# Designing a nanobody against protease inhibitor Inh

The target is protease inhibitor Inh from an unclassified Variovorax.

Target sequence: MNRMPMLCLIAFTALNCDAQTEALDGAWVAKWNAPNGTGREAKVAIKGEQGTWKMATSRMNREDPCNGNPIPFDVSKSDEGVAFAMSPSKGMAGCGQDYTLKMKKVDDKTMEGSFRDGRTFTVTRQ

Starting nanobody, numbered sequentially: QVQLVESGGGLVQVGGSLRLSCVVSGSIFRFGGVGWYRQAPGKRREMVADISTSGSTNYAGSVKGRFTISRDNAKKTSYLQMNNVKPEDTGVYYCRLDLFHDYWGQGTQVTVSS

Computed backbone of the complex, before any changes:
């Protein structure tokens, strides 16, 4: 009967990797305000180091090529916080250039960040 | 690269009129609503007017009845007609293309003098 040290080592290493990988997994909702005060939201799904951002339609963005389609992103974590490396160029034609959203965890269910223009957004676990 | 360029700003006397233009250098103009915003010294940037791709408009209460927003899709241009201007209309006026991406112009100064 083979010794369990290889299985225990693999299981121990896998446990540590799983805990780190699954910290952000799940469904989230991003919320912010447009400059005119109108509420905006996006459905966010994260699995591992990848996710999607699906923006809800509004009166002003109905014909936006990014509208209603999932925008893929890569997730990275550091001591500074969480980053979504957004790839709209991979999601749909005409949805513009890639960019990064930076945020910090506020608690287990909430992350907060700011767009380039200073407007804040929240990302809340569902 | 998409650029928004405002023009038509300058000095105008109280009660006068001024027409601002925002020209967009890209075909994405037709996809987004246009907003005009202004920032007075020491104040936060505030919405003035917006117009959707279908032509529906909204105005801030302080400018309603005096300002008119319009758009010309063929020229990729939005206009802000400012009539009966007041000292409180002084500020830098910015146009914004309201899309997923944040597209702003550099601004044009409007100064209302007595």

All structures here, and all verdicts on binding, are computed rather than measured.

## 1. Positions 33, 100 and 102

Q: With p.Gly33Leu, p.Phe100Trp and p.Asp102Gly, would you predict a stronger or weaker binder?

A: Weaker, in the prediction. These changes add bulk in CDR1 and CDR3 and remove a negative charge. Neither design docks reliably, so contacts cannot explain the difference. The starting nanobody remains the parent.

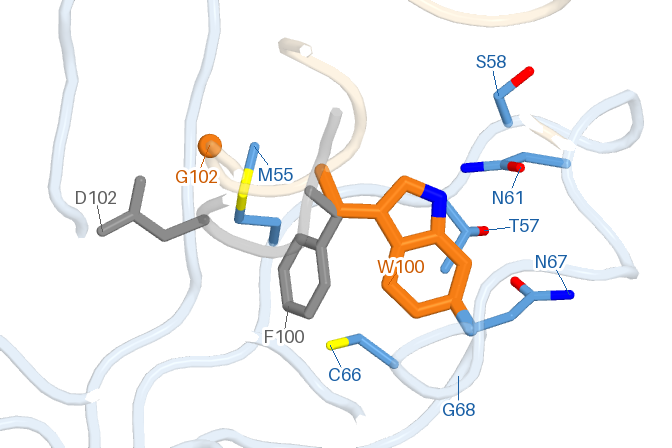
Changes p.Phe100Trp and p.Asp102Gly near target Met55, Cys66 and Asn67, with the old binder overlaid on the new pose (old side chains gray, new orange, target residues blue). Only one of the repeated predictions is pictured each time, with dashes for its possible hydrogen bonds; only those that persist from model to model count as bonds in the text.

## 2. Positions 50, 53 and 101

Q: How would you characterise the predicted outcome of p.Asp50Glu, p.Thr53Arg and p.His101Phe?

A: Impaired binding is predicted. CDR2 gains longer, charged side chains and CDR3 a nonpolar ring, but there is still no dependable pose to interpret. The parent stays.

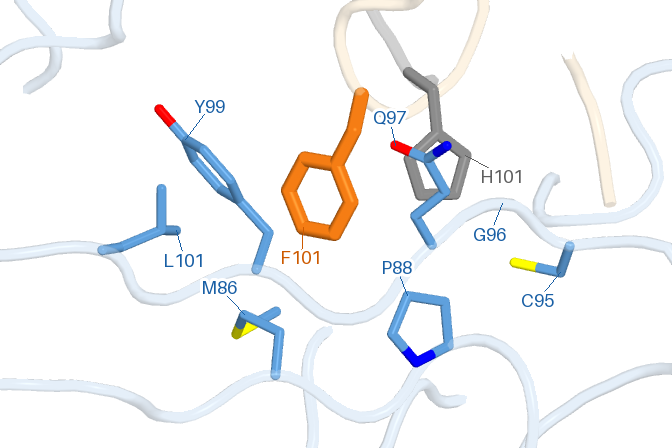
Change p.His101Phe beside target Met86, Pro88 and Tyr99.

## 3. Positions 96 and 101

Q: Do p.Arg96Leu and p.His101Ile improve predicted binding?

A: Yes, greatly, and a credible pose emerges. In CDR3, Leu96 rests against target Pro35 and Ile101 against target Tyr99. Nonpolar side chains plausibly suit these ring surfaces, though neither change can claim the gain alone. This design becomes the parent.

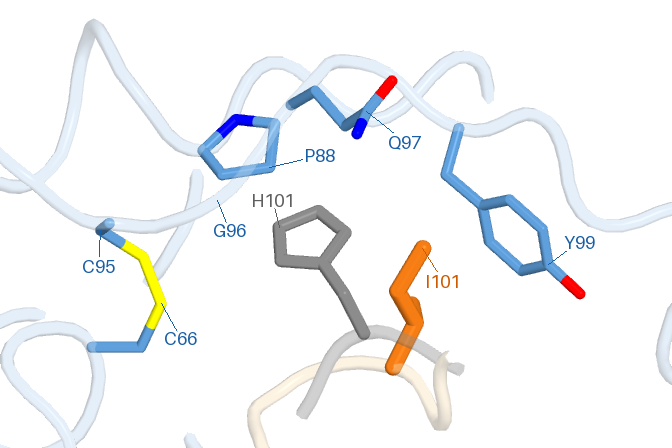
Change p.His101Ile among target Cys66, Pro88 and Tyr99.

## 4. Positions 52 and 100

Q: Would you expect p.Ser52Gln with p.Phe100His to strengthen or weaken binding?

A: The prediction is much weaker binding, without a reliable pose. In the parent, CDR2's Ser52 grazes target Arg59 and Met60, while Phe100 lies against target Trp53, Cys66, Ile71, Met86 and Pro88. Crowding at 52 or lost packing at 100 could be responsible. Neither change is kept.

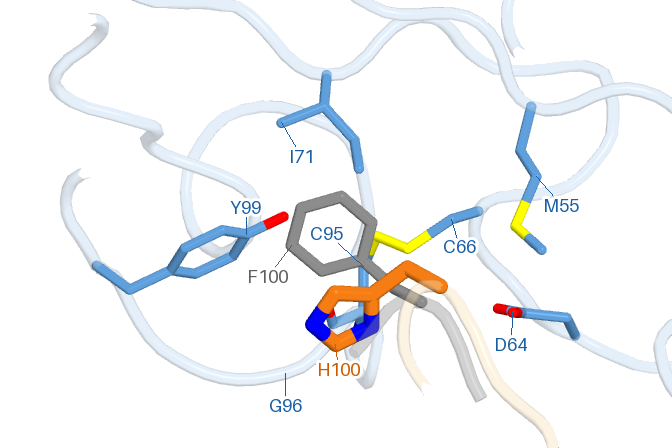
Change p.Phe100His near target Met55, Asp64, Cys66 and Ile71.

## 5. Positions 50 and 51

Q: What outcome would you predict for p.Asp50Pro and p.Ile51Val?

A: Severely impaired binding in the model, and uncertain docking. The parent's Asp50 forms a salt bridge with target Arg59, hydrogen-bonds to Asn36 and packs against Met60, which the binder's Ile51 only brushes. Proline cannot supply those polar bonds, making it the likelier culprit. The parent stays.

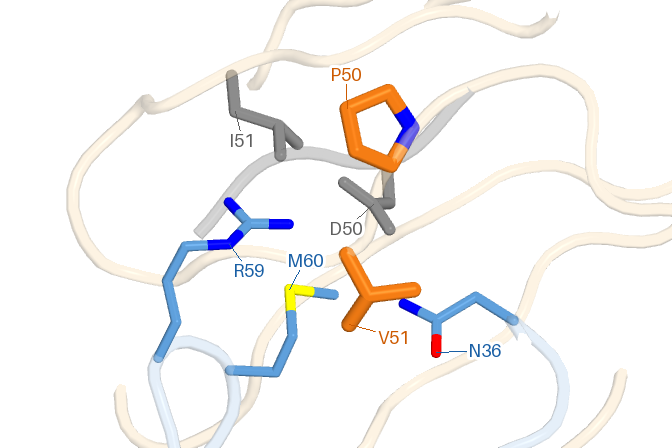
Changes p.Asp50Pro and p.Ile51Val, overlaid on the earlier pose, beside target Asn36, Arg59 and Met60.

## 6. Positions 99 and 100

Q: Do p.Leu99Ile and p.Phe100Leu improve predicted binding?

A: No, they are roughly neutral. The binder's Ile99 meets target Asp64 as leucine did. Leu100 retains target Cys66, Ile71 and Pro88, trading Trp53, Met86 and a backbone hydrogen bond to Asp64 for Asn67 and Cys95. An aromatic ring seems dispensable here, but the parent stays.

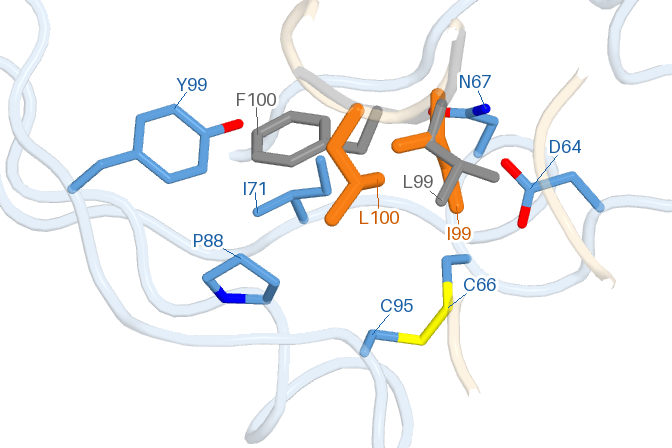
Changes p.Phe100Leu and p.Leu99Ile near target Asp64, Cys66, Ile71 and Pro88.

## 7. Positions 31 and 96

Q: With p.Phe31Tyr and p.Leu96Arg, would you predict a stronger or weaker binder?

A: Weaker, as modelled. CDR1's Tyr31 preserves phenylalanine's packing against target Glu63 and Pro65. Arg96 still reaches target Pro35 but brings positive charge close to target Arg40 and Arg119, and framework Trp104 loses its hold on target Asp117. Repulsion is the likely cause. Both changes are dropped.

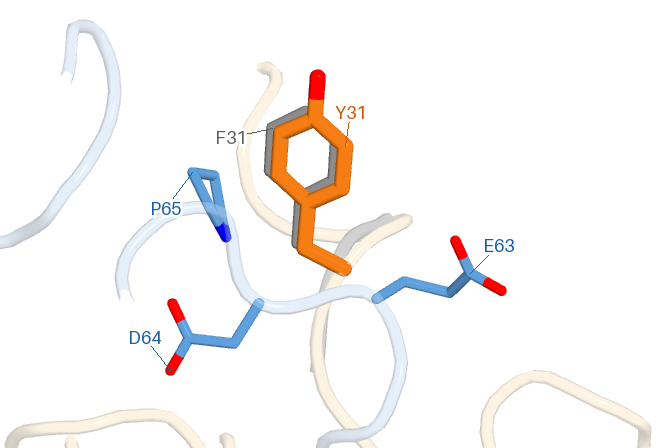
Change p.Phe31Tyr beside target Glu63, Asp64 and Pro65.

## 8. Position 52

Q: How would you characterise the predicted outcome of p.Ser52Phe?

A: Predicted binding is badly impaired, and the pose becomes unreliable. Serine only skims target Arg59 and Met60, yet a light contact need not mean spare room. Both larger residues tried here accompany a steep decline, suggesting a tight space. Serine stays.

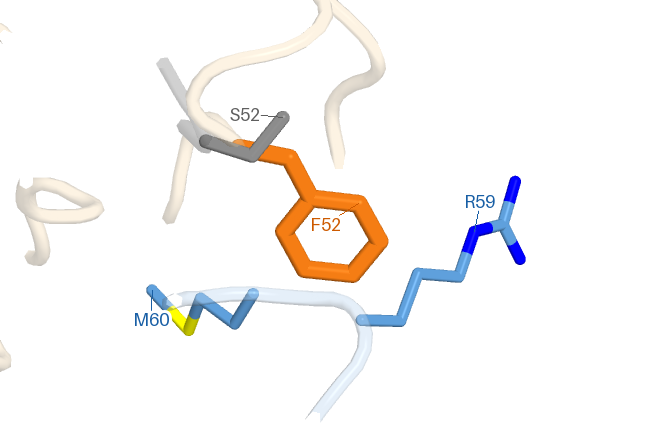
Change p.Ser52Phe beside target Arg59 and Met60.

## 9. Position 33

Q: Does p.Gly33Phe improve predicted binding?

A: No, it makes it far worse, leaving no trustworthy pose. The parent's Gly33 in CDR1 hydrogen-bonds backbone to backbone with target Met60. Having no side chain probably permits that close approach, which a ring would obstruct. Glycine stays.

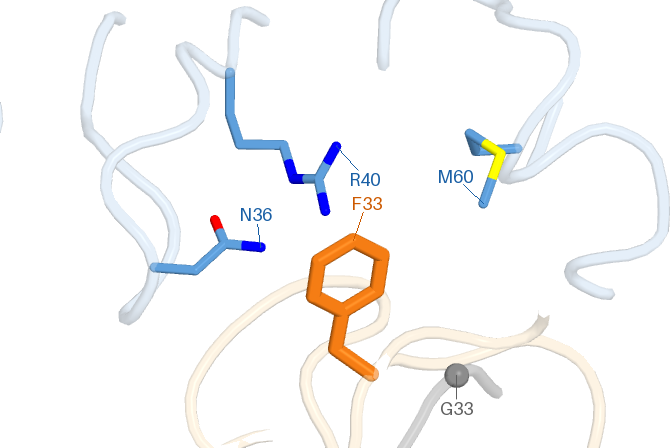
Change p.Gly33Phe near target Asn36, Arg40 and Met60.

## 10. Position 100

Q: Would you expect p.Phe100Gln to strengthen or weaken binding?

A: It strengthens predicted binding. Gln100 gives up phenylalanine's packing on target Trp53, Ile71, Met86 and Pro88, but keeps Cys66 and the backbone hydrogen bond to Asp64. It now also lies against target Met55 and Asp64 and hydrogen-bonds to Asn67. Its amide may suit this partly polar site, even though the binder's Asp50 loses its bond to target Asn36. This is the new parent.

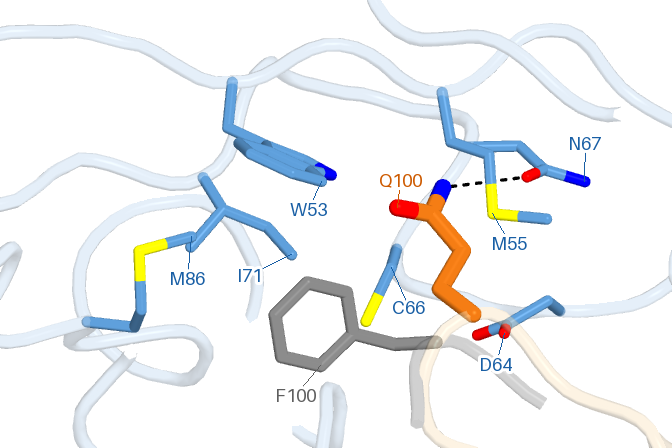
Change p.Phe100Gln among target Trp53, Met55, Asp64, Cys66 and Asn67.

## 11. Position 50

Q: What outcome would you predict for p.Asp50Phe?

A: Greatly impaired binding is predicted. Aspartate's salt bridge with target Arg59 and packing on Met60 disappear, and Phe50 instead meets target Pro35 and Asn36. The pose shifts, breaking the backbone bond between the binder's Gly33 and target Met60. New contacts elsewhere apparently cannot compensate, so Asp50 stays.

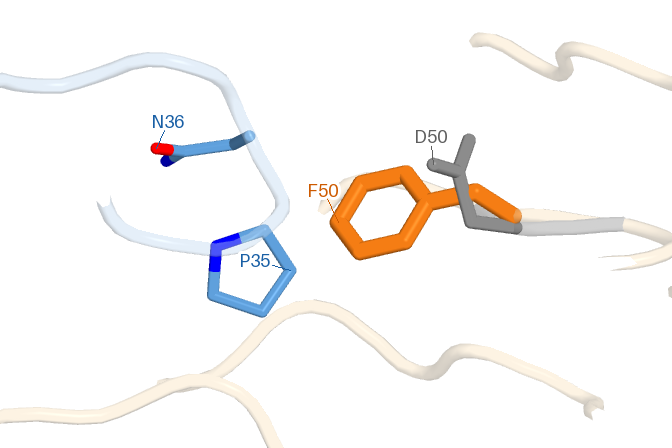
Change p.Asp50Phe near target Pro35 and Asn36, with the old binder overlaid on the new pose.

## 12. Position 53

Q: Does p.Thr53Ala improve predicted binding?

A: No, it is about neutral. In CDR2, threonine's packing against target Glu63 gives way to a backbone hydrogen bond between Ala53 and target Met60. Other packing contacts come and go, perhaps cancelling out. The parent stays.

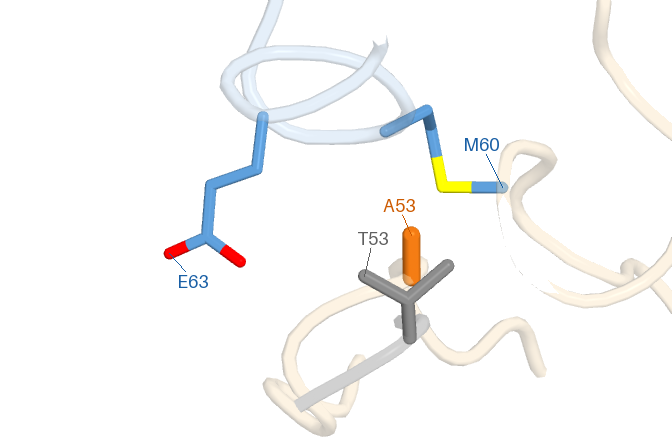
Change p.Thr53Ala beside target Met60 and Glu63.

## 13. Positions 57 and 98

Q: With p.Thr57Gly and p.Asp98Glu, would you predict a stronger or weaker binder?

A: Stronger, in the prediction. CDR2's Gly57 loses threonine's glancing contact with target Arg59, and neighbouring Ser56 loses its hydrogen bond to that arginine. CDR3's Glu98 keeps aspartate's packing on target Met60 but not its salt bridge with Arg40. These losses do not explain the gain. Both changes enter the parent.

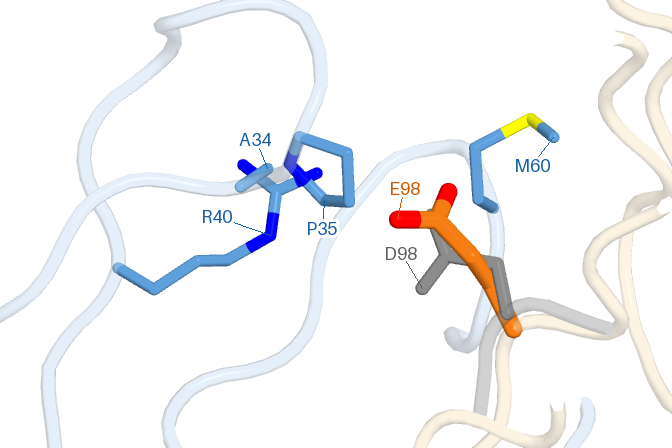
Change p.Asp98Glu near target Pro35, Arg40 and Met60.

## 14. Positions 98, 99 and 100

Q: How would you characterise the predicted outcome of p.Glu98Asp, p.Leu99Ala and p.Gln100Phe?

A: Predicted binding is sharply impaired, and the pose moves. Asp98 regains the salt bridge to target Arg40, but Ala99 loses leucine's packing on target Asp64. Phe100 abandons glutamine's bonds to target Asp64 and Asn67 and settles against Ile71 and Tyr99. The binder's Tyr37, Leu96 and Trp104 also lose contacts. Dislodging CDR3 seems to outweigh the recovered bridge, and the parent stays.

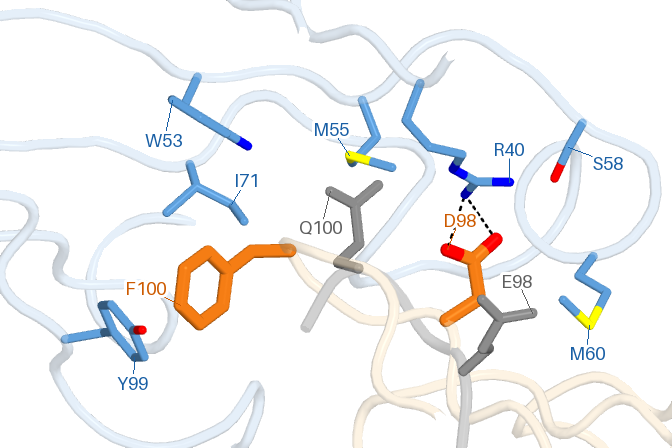
Changes p.Gln100Phe and p.Glu98Asp near target Arg40, Trp53, Met60 and Ile71.

## 15. Positions 31, 35 and 53

Q: Do p.Phe31Tyr, p.Gly35Ser and p.Thr53Pro improve predicted binding?

A: Yes. Tyr31 still lies against target Glu63 and Pro65, and Ser35, like glycine, only brushes target Met60. Pro53 keeps threonine's contact with target Glu63, adds Met60 and may stiffen CDR2. The binder's Gln100 switches a hydrogen bond from target Asn67 to Asp64 and reaches Ile71, while its Asp102 gains a salt bridge to target Arg40. The changes cannot be credited separately, and all enter the parent.

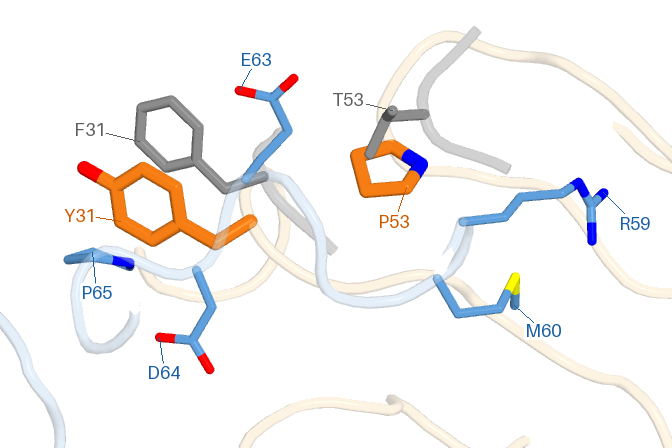
Changes p.Phe31Tyr and p.Thr53Pro beside target Met60, Glu63 and Pro65.

## 16. Positions 31 and 100

Q: Would you expect p.Tyr31Phe with p.Gln100Phe to strengthen or weaken binding?

A: Predicted binding weakens. The binder's residue 31 keeps the same partners. Phe100 adds packing on target Trp53, Met86 and Pro88 but loses glutamine's side-chain bond to Asp64, and the binder's Asp102 loses its bridge to target Arg40. As in design 10, polar bonding appears more valuable here than broader packing. The parent stays.

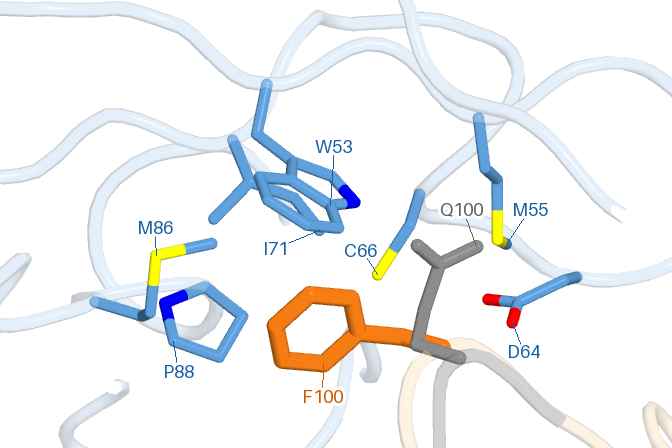
Change p.Gln100Phe among target Trp53, Asp64, Met86 and Pro88.

## What the predictions favor

Design 15 is the best overall, with a confidently modelled interface and far better predicted binding than the start.

Final sequence: QVQLVESGGGLVQVGGSLRLSCVVSGSIFRYGGVSWYRQAPGKRREMVADISPSGSGNYAGSVKGRFTISRDNAKKTSYLQMNNVKPEDTGVYYCLLELQIDYWGQGTQVTVSS

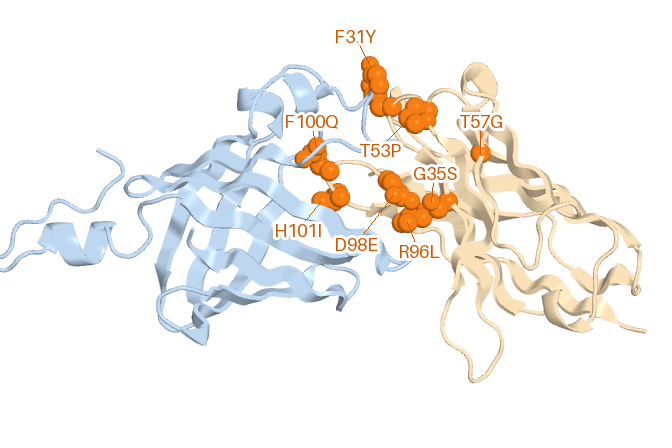
The final complex, with the target pale blue, the binder pale orange and side chains differing from the start as orange spheres.

In CDR3, the predictions favor nonpolar Leu96, Leu99 and Ile101 against target Pro35, Asp64 and Tyr99, respectively. At binder position 100 they prefer glutamine, which both packs and hydrogen-bonds. Acidic residues suit the target's arginines: in the final model, Asp50 pairs with Arg59, Glu98 with Arg40, and Asp102 with Arg40 and Arg119, despite the like charge of nearby target Asp117.

Around target Arg59 and Met60, the models favor a compact binder surface of Gly33, Ser52 and Pro53. An aromatic at binder position 31 covers target Glu63 and Pro65, while framework Tyr37, Met47 and Trp104 extend the interface across target Pro35, Asn36 and Asp117.

The predictions argue against bulk at binder positions 33 and 52, positive charge at 96, replacing the aspartate at 50, and trading the glutamine at 100 for phenylalanine's extra packing.